The target is the large ribosomal subunit protein eL31 from Euryarchaeota: MVDIGEEQVYTIPLRAVKYVPRWQRSKKAVSEVFRYLERHTKTDRKLIRMNPEISEKIWDRGSEKPPSRIRVKAMKFEDGVVEAELAAE

The starting design is an 89-residue minibinder: GEAEKLARADRILSEIRSYVENLDSDGLFALLRENVIFLAKDSKVMASFMENFPERVLKGMSKEQRRLAHAFLIEFYRLTLDYEEEQAQ

A model of the two together, with the target as the first chain:
């Protein structure tokens, strides 16, 4: 759990994409990042602001070949918003 | 029919490209809200939309334009998650 003003880095597994058709795997990957962050930051996804670089990483090889995991840095603010950005590898 | 749905999805891709080229965030997200249910409710429409998105929207774009396109994709997925959860209830 991340407290207000703290940063937490997560390594989010994306293996759930193996259970959907290839054309939607990058979509499923982004959805898994949302669900993972909802659970681990206790924040509704409407309040999760995912940095576009996360989507760029997932889509780097098109809609069918997301990475097997992705590192994301999350920070929770006083208004309850969680900002998530791609973590350095 | 199917052909009409696919033609509409094609027009939506063209509109997205135009807003992304012009860095028009307000227009882009208004277009998203008007069309997310149409795109989400039919799997063939969604597949065509996602399969064509890289070529129709991302190709030839600047770093800033691609960043906006990916912000669109993130919000699109958030809204489709909401739609899918509503349908499962």
């Amino acid at each position: 759990m991340v407290d207000i003003g703290e940063e937490q880095v997560y390594t989010i597994p994306l293996r759930a994409v193996k259970y959907v058709p290839r054309w939607q795997r990058s979509k499923k990957a982004v959805s898994e990042v949302f669900r993972y962050l909802e659970r681990h930051t206790k924040t509704d996804r409407k309040l999760i602001r995912m940095n576009p670089e996360i989507s760029e990483k997932i889509w780097d090889r098109g809609s069918e070949k997301p990475p097997s995991r992705i590192r994301v840095k999350a920070m929770k603010f006083e208004d309850g918003v969680v900002e998530a950005e791609l973590a350095a590898e | 029919g199917e052909a009409e749905k696919l033609a509409r999805a094609d027009r939506i891709l063209s509109e997205i490209r135009s807003y992304v080229e012009n860095l028009d965030s307000d227009g882009l997200f208004a277009l998203l809200r008007e069309n997310v249910i149409f795109l989400a409710k039919d799997s063939k429409v969604m597949a065509s939309f996602m399969e064509n998105f890289p070529e129709r929207v991302l190709k030839g774009m600047s770093k800033e334009q691609r960043r906006l396109a990916h912000a669109f994709l993130i919000e699109f997925y958030r809204l489709t998650l909401d739609y899918e959860e509503e349908q499962a209830q």

The site spans two helical stretches of the target and their neighboring loops. Binder helix 3 lies against target Trp23 and Trp59. Binder helix 4 runs from target Pro52, Ser55 and Trp59, across a nonpolar patch formed by Val30, Phe34 and Met50, to the positively charged Lys27 and Arg45. All structures and binding changes described here are computed predictions, not experimental observations. Each step introduces substitutions into the binder and is compared with the parent, the best design up to that point.

Binding to the target under R67A is predicted to be preserved. Binder Arg67, in helix 4, packs on target Pro52 and forms a salt bridge with Glu53, whereas alanine only grazes Pro52 and Glu56. Binder Ile74 also loses contact with Pro52. The salt bridge appears dispensable, as surface ion pairs competing with water often are. The starting design remains the parent.

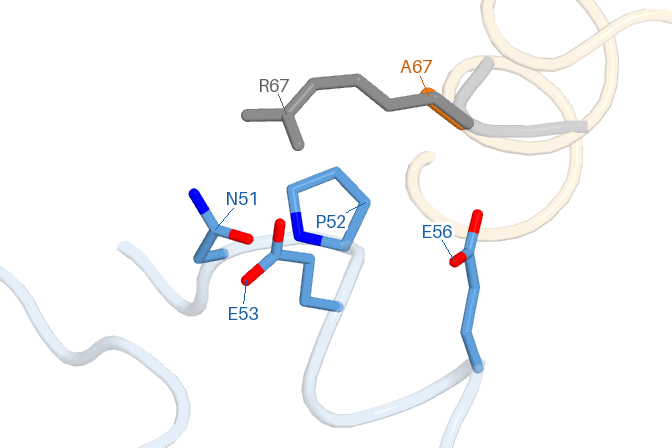
R67A near target Pro52, Glu53 and Glu56, with the old side chain in gray, the new one in orange and target residues in blue. Dashes in these pictures mark polar contacts in a single prediction; some don't hold up in repeat predictions, and the text doesn't count them.

For A47M+D82Q, the prediction is little change in binding. In helix 3, methionine rests on target Trp23 as Ala47 did. In helix 4, glutamine gives up the salt bridge between Asp82 and target Arg45, keeping only marginal contact with Arg45 and Lys46. Either both substitutions matter little or their effects cancel, and neither is kept.

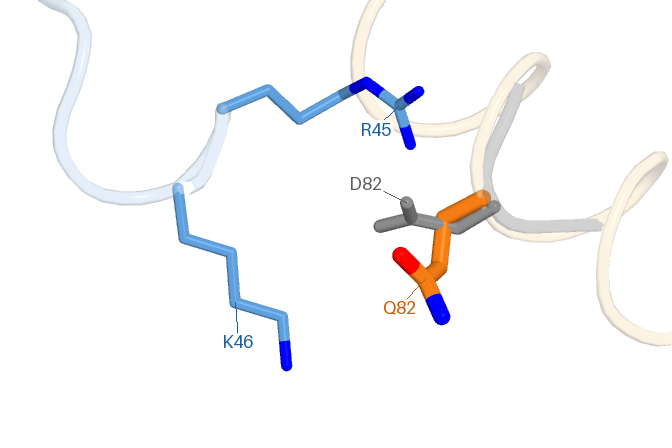
D82Q beside target Arg45 and Lys46.

R67N+E85L likely leaves modelled complex formation unaffected. Asn67 stays on target Pro52 without the bridge to Glu53, and Leu85, near the end of helix 4, hardly reaches target Arg45, the former partner of Glu85. A new salt bridge between binder Arg66 and target Glu56 may offset these losses. The parent is unchanged.

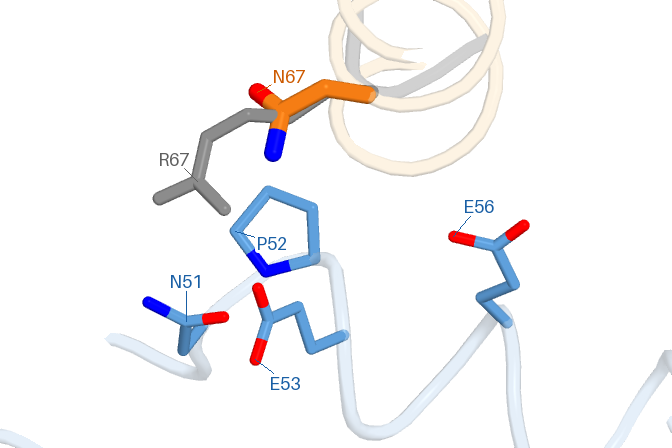
R67N near target Pro52, Glu53 and Glu56.

The calculations indicate that L73I+E85K disfavors complex formation. Isoleucine retains the contact of Leu73 with target Trp59, which binder Phe53 now also touches, but Lys85 puts a positive charge beside target Arg45. Binder Tyr77 loses its hydrogen bond to Trp59, and binder Arg78 loses those to the backbone of target Arg45 and Ile48. Charge repulsion is a plausible cause, although the pair does not isolate it. Both substitutions are dropped.

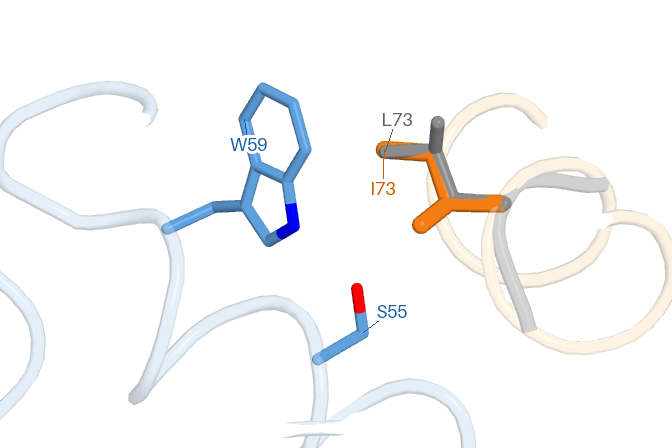
L73I beside target Ser55 and Trp59.

The L58F variant is predicted to gain affinity. Leu58, in helix 3, has no stable contact with the target, while phenylalanine reaches target Trp59. Binder Tyr77 no longer packs on that tryptophan, but the larger aromatic side chain at 58 appears to more than compensate, probably by covering more of the indole ring. This variant becomes the parent.

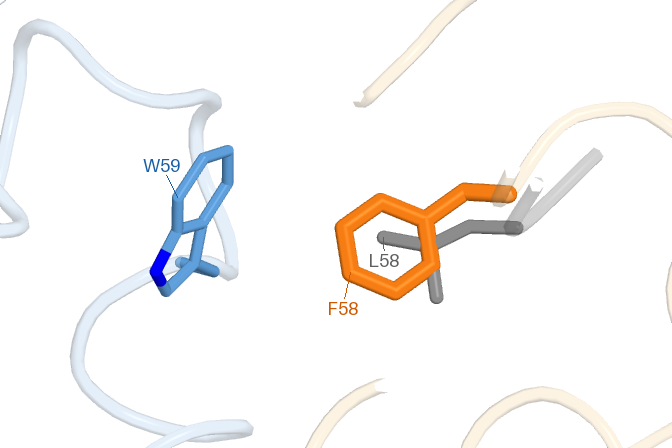
L58F beside target Trp59.

Predicted binding under H70T+R78W is severely impaired, and the variant cannot be placed reliably on the target. In the parent, binder His70 hydrogen-bonds to target Ser55 and packs on Glu56 and Trp59. Binder Arg78 lies on target Phe34 and hydrogen-bonds to the backbone of Arg45, Lys46 and Ile48. Threonine is probably too short to replace the histidine, and tryptophan lacks arginine's flexibility and array of donors. Either could be responsible, and neither is kept.

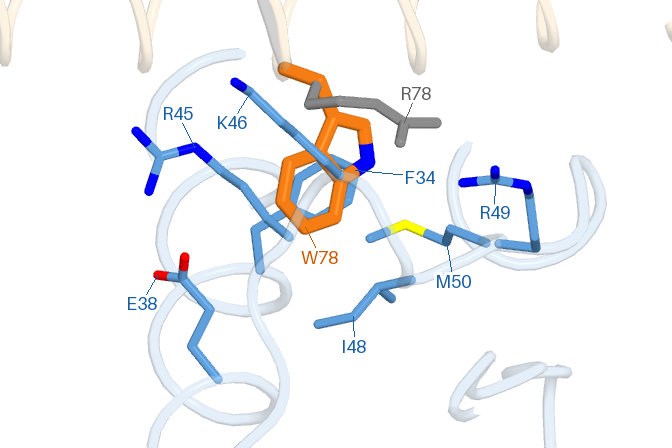
R78W, with the variant laid onto the earlier design's pose, near target Phe34, Arg45, Lys46 and Ile48.

For I74Y+D82W, the prediction is far weaker binding, again without a dependable binding geometry. Binder Ile74 normally sits among target Phe34, Met50, Pro52 and Ser55, where tyrosine would have to fit a larger ring and a polar hydroxyl. Trp82 adds bulk and removes the salt bridge to target Arg45. That bridge was lost earlier without evident cost, so crowding seems the likelier explanation. The pair is discarded.

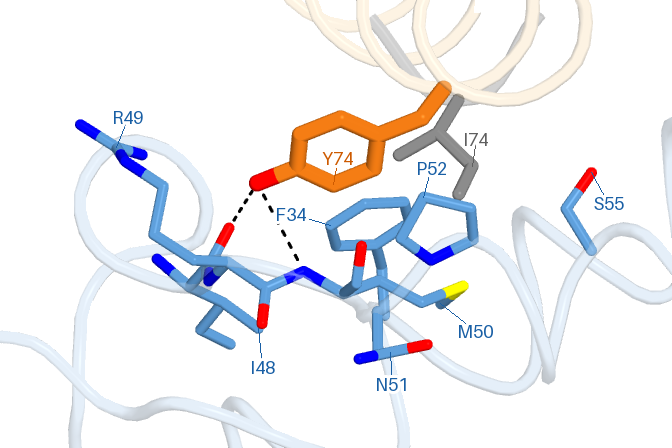
I74Y among target Phe34, Met50, Pro52 and Ser55.

H70W+Y77M is expected to strongly disfavor complex formation. Trp70 packs on target Pro52, Ser55, Glu56 and Trp59 but lacks the histidine's hydrogen bond to Ser55. Met77 keeps the tyrosine's contacts with target Lys27 and Val30. In helix 3, binder Pro54 and Phe58 lose target Trp59, and binder Glu51 loses Trp23. The bulky indole may push that helix away, though loss of the ring at 77 could also contribute. The parent stands.

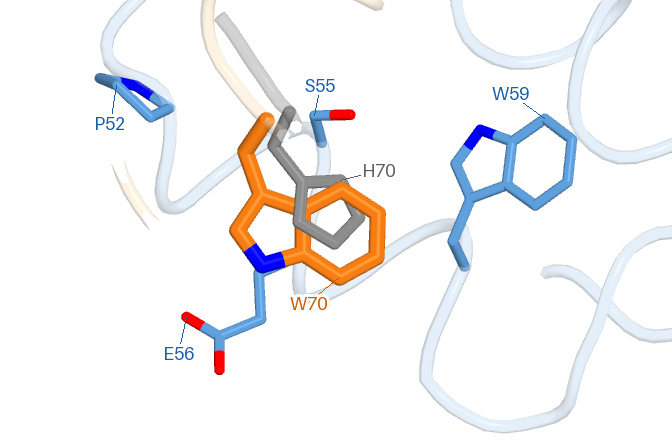
H70W near target Pro52, Ser55, Glu56 and Trp59.

The calculations indicate that D24N+L73I favors complex formation. Binder residue 24 lies in a loop and has no lasting target contact as either aspartate or asparagine, and Ile73 packs on target Trp59 as leucine did. Binder His70 gains contact with target Pro52, while binder Met50 loses Trp59. These small shifts do not explain the gain or assign it to either substitution, but the result adds to the suspicion that E85K caused the earlier loss with L73I. Both substitutions are carried forward.

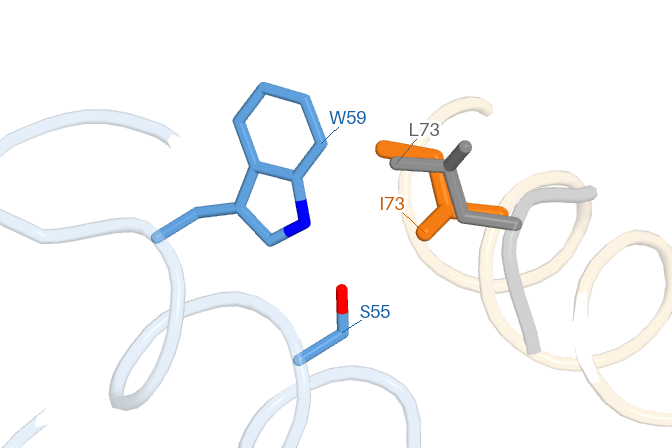
L73I near target Ser55 and Trp59.

The A47K+Y77F variant gains predicted affinity. Lys47 lies on target Trp23, where its long chain and positive charge could suit the aromatic face. Phe77 gives up the hydrogen bond that Tyr77 makes to target Ser26 in this parent, keeps Lys27 and Val30, and adds packing on Trp59, suggesting that the ring matters more than the hydroxyl. Binder Met50 also gains target Gln24 and Trp59, and binder Arg66 pairs with target Glu56. The credit cannot be divided between the substitutions, and both enter the new parent.

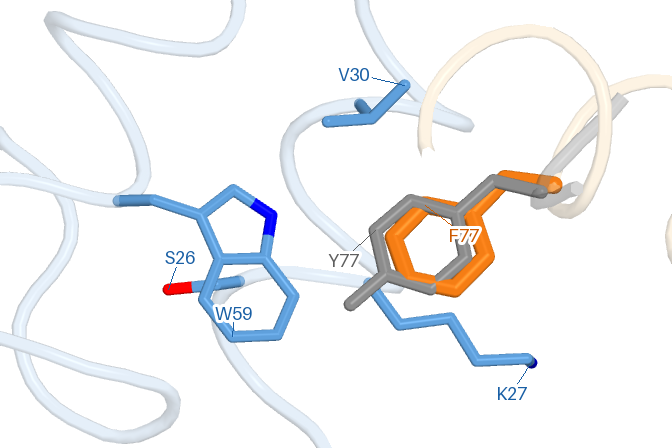
Y77F among target Ser26, Lys27, Val30 and Trp59.

Binding under K47R+F58K is predicted to be preserved. Arginine continues to pack on target Trp23, while Lys58 trades the phenylalanine's packing on target Trp59 for a hydrogen bond to its backbone. Binder Met50 gains target Ser63, and binder Glu51 moves away from both Trp23 and the like-charged Glu64. A polar contact may therefore stand in for the ring at 58, at least alongside Arg47. With no clear gain, the parent is retained.

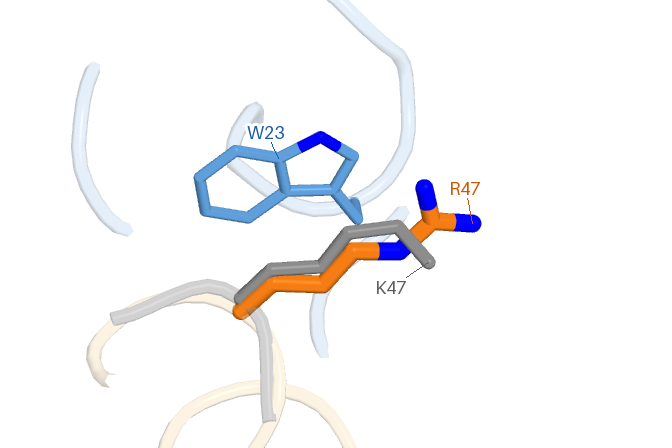
K47R beside target Trp23.

For R67D, the prediction is essentially unchanged binding. Aspartate keeps contact with target Pro52 but replaces the salt bridge with a negative charge close to Glu53 and Glu56. Binder Met50 picks up target Ser63. Tolerance of even a charge reversal suggests that position 67 contributes little, and the substitution is not adopted.

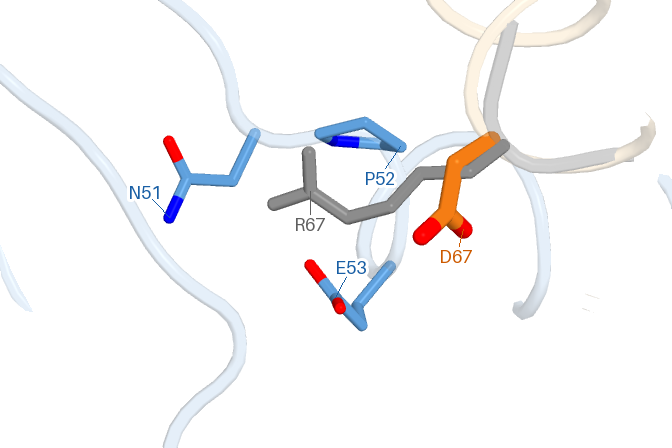
R67D near target Pro52 and Glu53.

R67Q+I74F is expected to strongly disfavor complex formation. Gln67 retains target Pro52 and loses the bridge to Glu53, a loss tolerated in earlier steps, so suspicion falls on position 74. Phenylalanine keeps the isoleucine's contacts with target Phe34, Met50 and Ser55 and extends to Val30 and Ile54. Wider contact need not mean a better fit: as with tyrosine, the ring probably overfills this space. The pair is rejected.

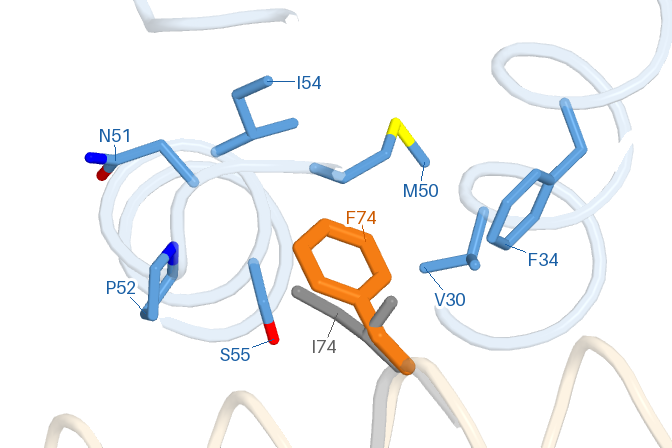
I74F among target Val30, Phe34, Met50, Ile54 and Ser55.

The calculations indicate that E51R is neutral toward complex formation. Binder Glu51, in helix 3, packs on target Trp23 close to the like-charged Glu64. Arginine keeps the packing and forms a salt bridge with Glu64, while binder Ser43 and Met50 gain target Trp23 and Ser63, respectively. The better charge match brings no clear benefit, perhaps because water screens charges beside this loop. The parent keeps Glu51.

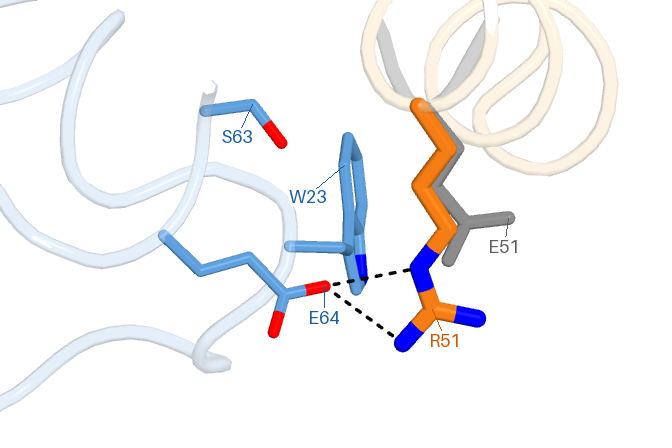
E51R near target Trp23, Ser63 and Glu64.

The E85Y variant is predicted to lose affinity. In this parent, binder Glu85 forms salt bridges with both target Arg35 and Arg45, whereas the uncharged tyrosine only brushes Arg45. Losing those ion pairs is the probable cause. Leucine was tolerated here earlier, but it came with another substitution and in a parent where Glu85 paired with Arg45 alone. Glu85 is retained.

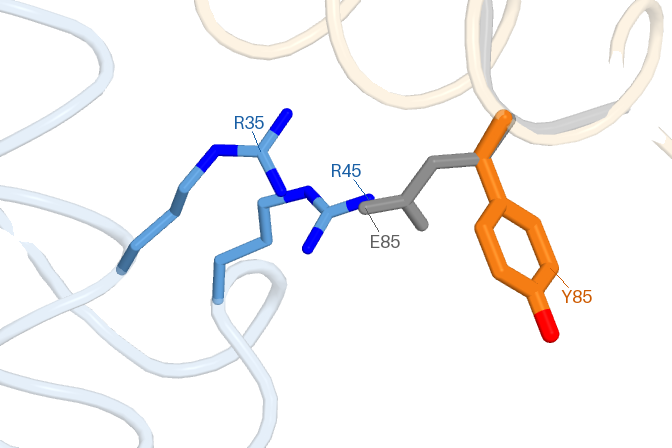
E85Y beside target Arg35 and Arg45.

Predicted binding under K47E+E85P is severely impaired. Glu47 still touches target Trp23 but presents a negative charge to its electron-rich ring. Pro85 has no persistent target contact, forfeits the bridges to Arg35 and Arg45, and may distort the end of helix 4. Binder Leu81 gains target Phe34, and binder Met50 loses Gln24. Both substitutions may contribute to the decline, and neither is kept.

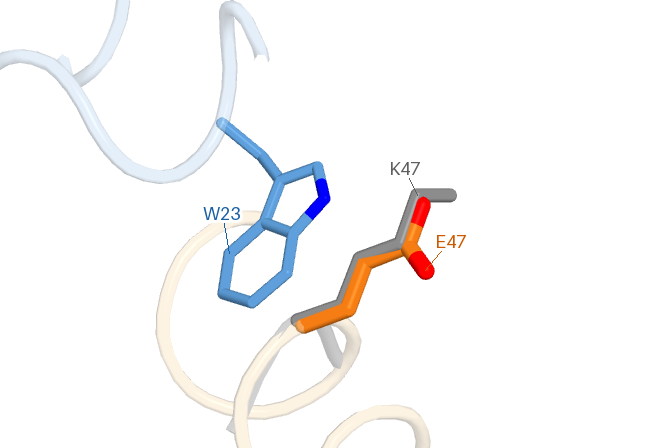
K47E beside target Trp23.

For M46F, the prediction is no appreciable change in binding. Binder Met46, in helix 3, packs on target Trp23 and Lys27, and phenylalanine retains only Lys27. Binder Met50 loses target Trp23, Gln24 and Lys27, while binder Phe77 gains Ser26. The contacts do not explain why these losses cost so little. The parent is unchanged.

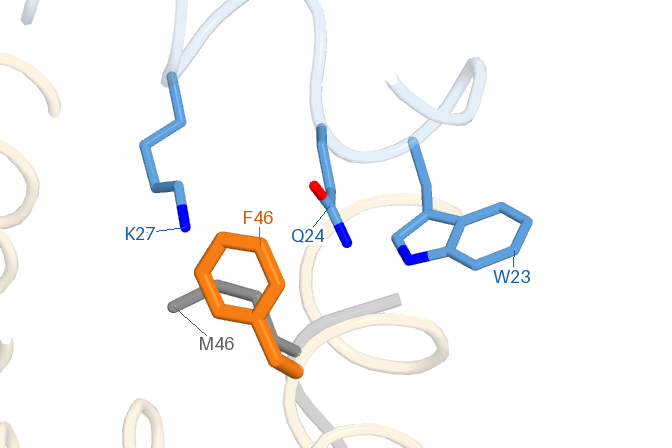
M46F near target Trp23, Gln24 and Lys27.

The best design carries D24N+A47K+L58F+L73I+Y77F. Its interface is modelled with confidence, and its predicted binding is far better than that of the starting design. Its sequence is: GEAEKLARADRILSEIRSYVENLNSDGLFALLRENVIFLAKDSKVMKSFMENFPERVFKGMSKEQRRLAHAFIIEFFRLTLDYEEEQAQ

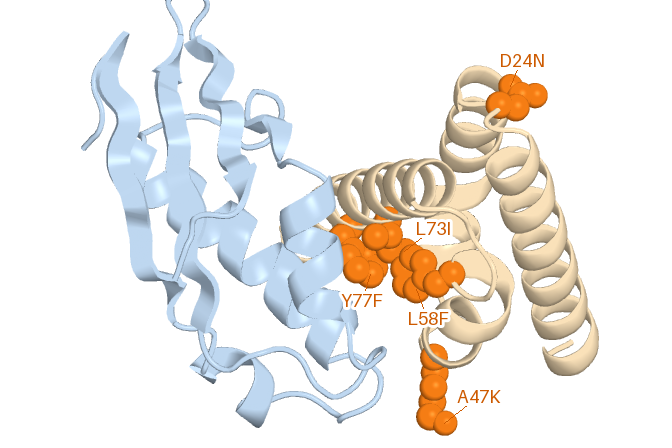
The whole final complex, with the target in pale blue, the binder in pale orange and the side chains that differ from the start as orange spheres.

Against this target, the predictions favor close nonpolar packing around Trp59, supplied by binder Met50, Pro54, Phe58, Ile73 and Phe77. Phe58 is the only substitution shown to improve predicted binding on its own, although lysine there is tolerated alongside Arg47. The middle of helix 4 appears to need precisely sized side chains: histidine at 70 to hydrogen-bond with target Ser55, a compact aliphatic residue such as isoleucine at 74 against target Phe34 and Met50, and arginine at 78 against target Phe34 and Arg45. Every variant altering these positions fares far worse, though each carries a second substitution.

At the edges, the predictions favor glutamate at binder position 85, facing target Arg35 and Arg45, and are compatible with lysine or arginine at 47 on target Trp23. Binder positions 46, 51 and 67 tolerate the replacements tried, and improving the charge match at 51 offers no clear gain. The predictions argue against aromatic rings at 74, tryptophan at 70 or 78, and lysine, tyrosine or proline at 85.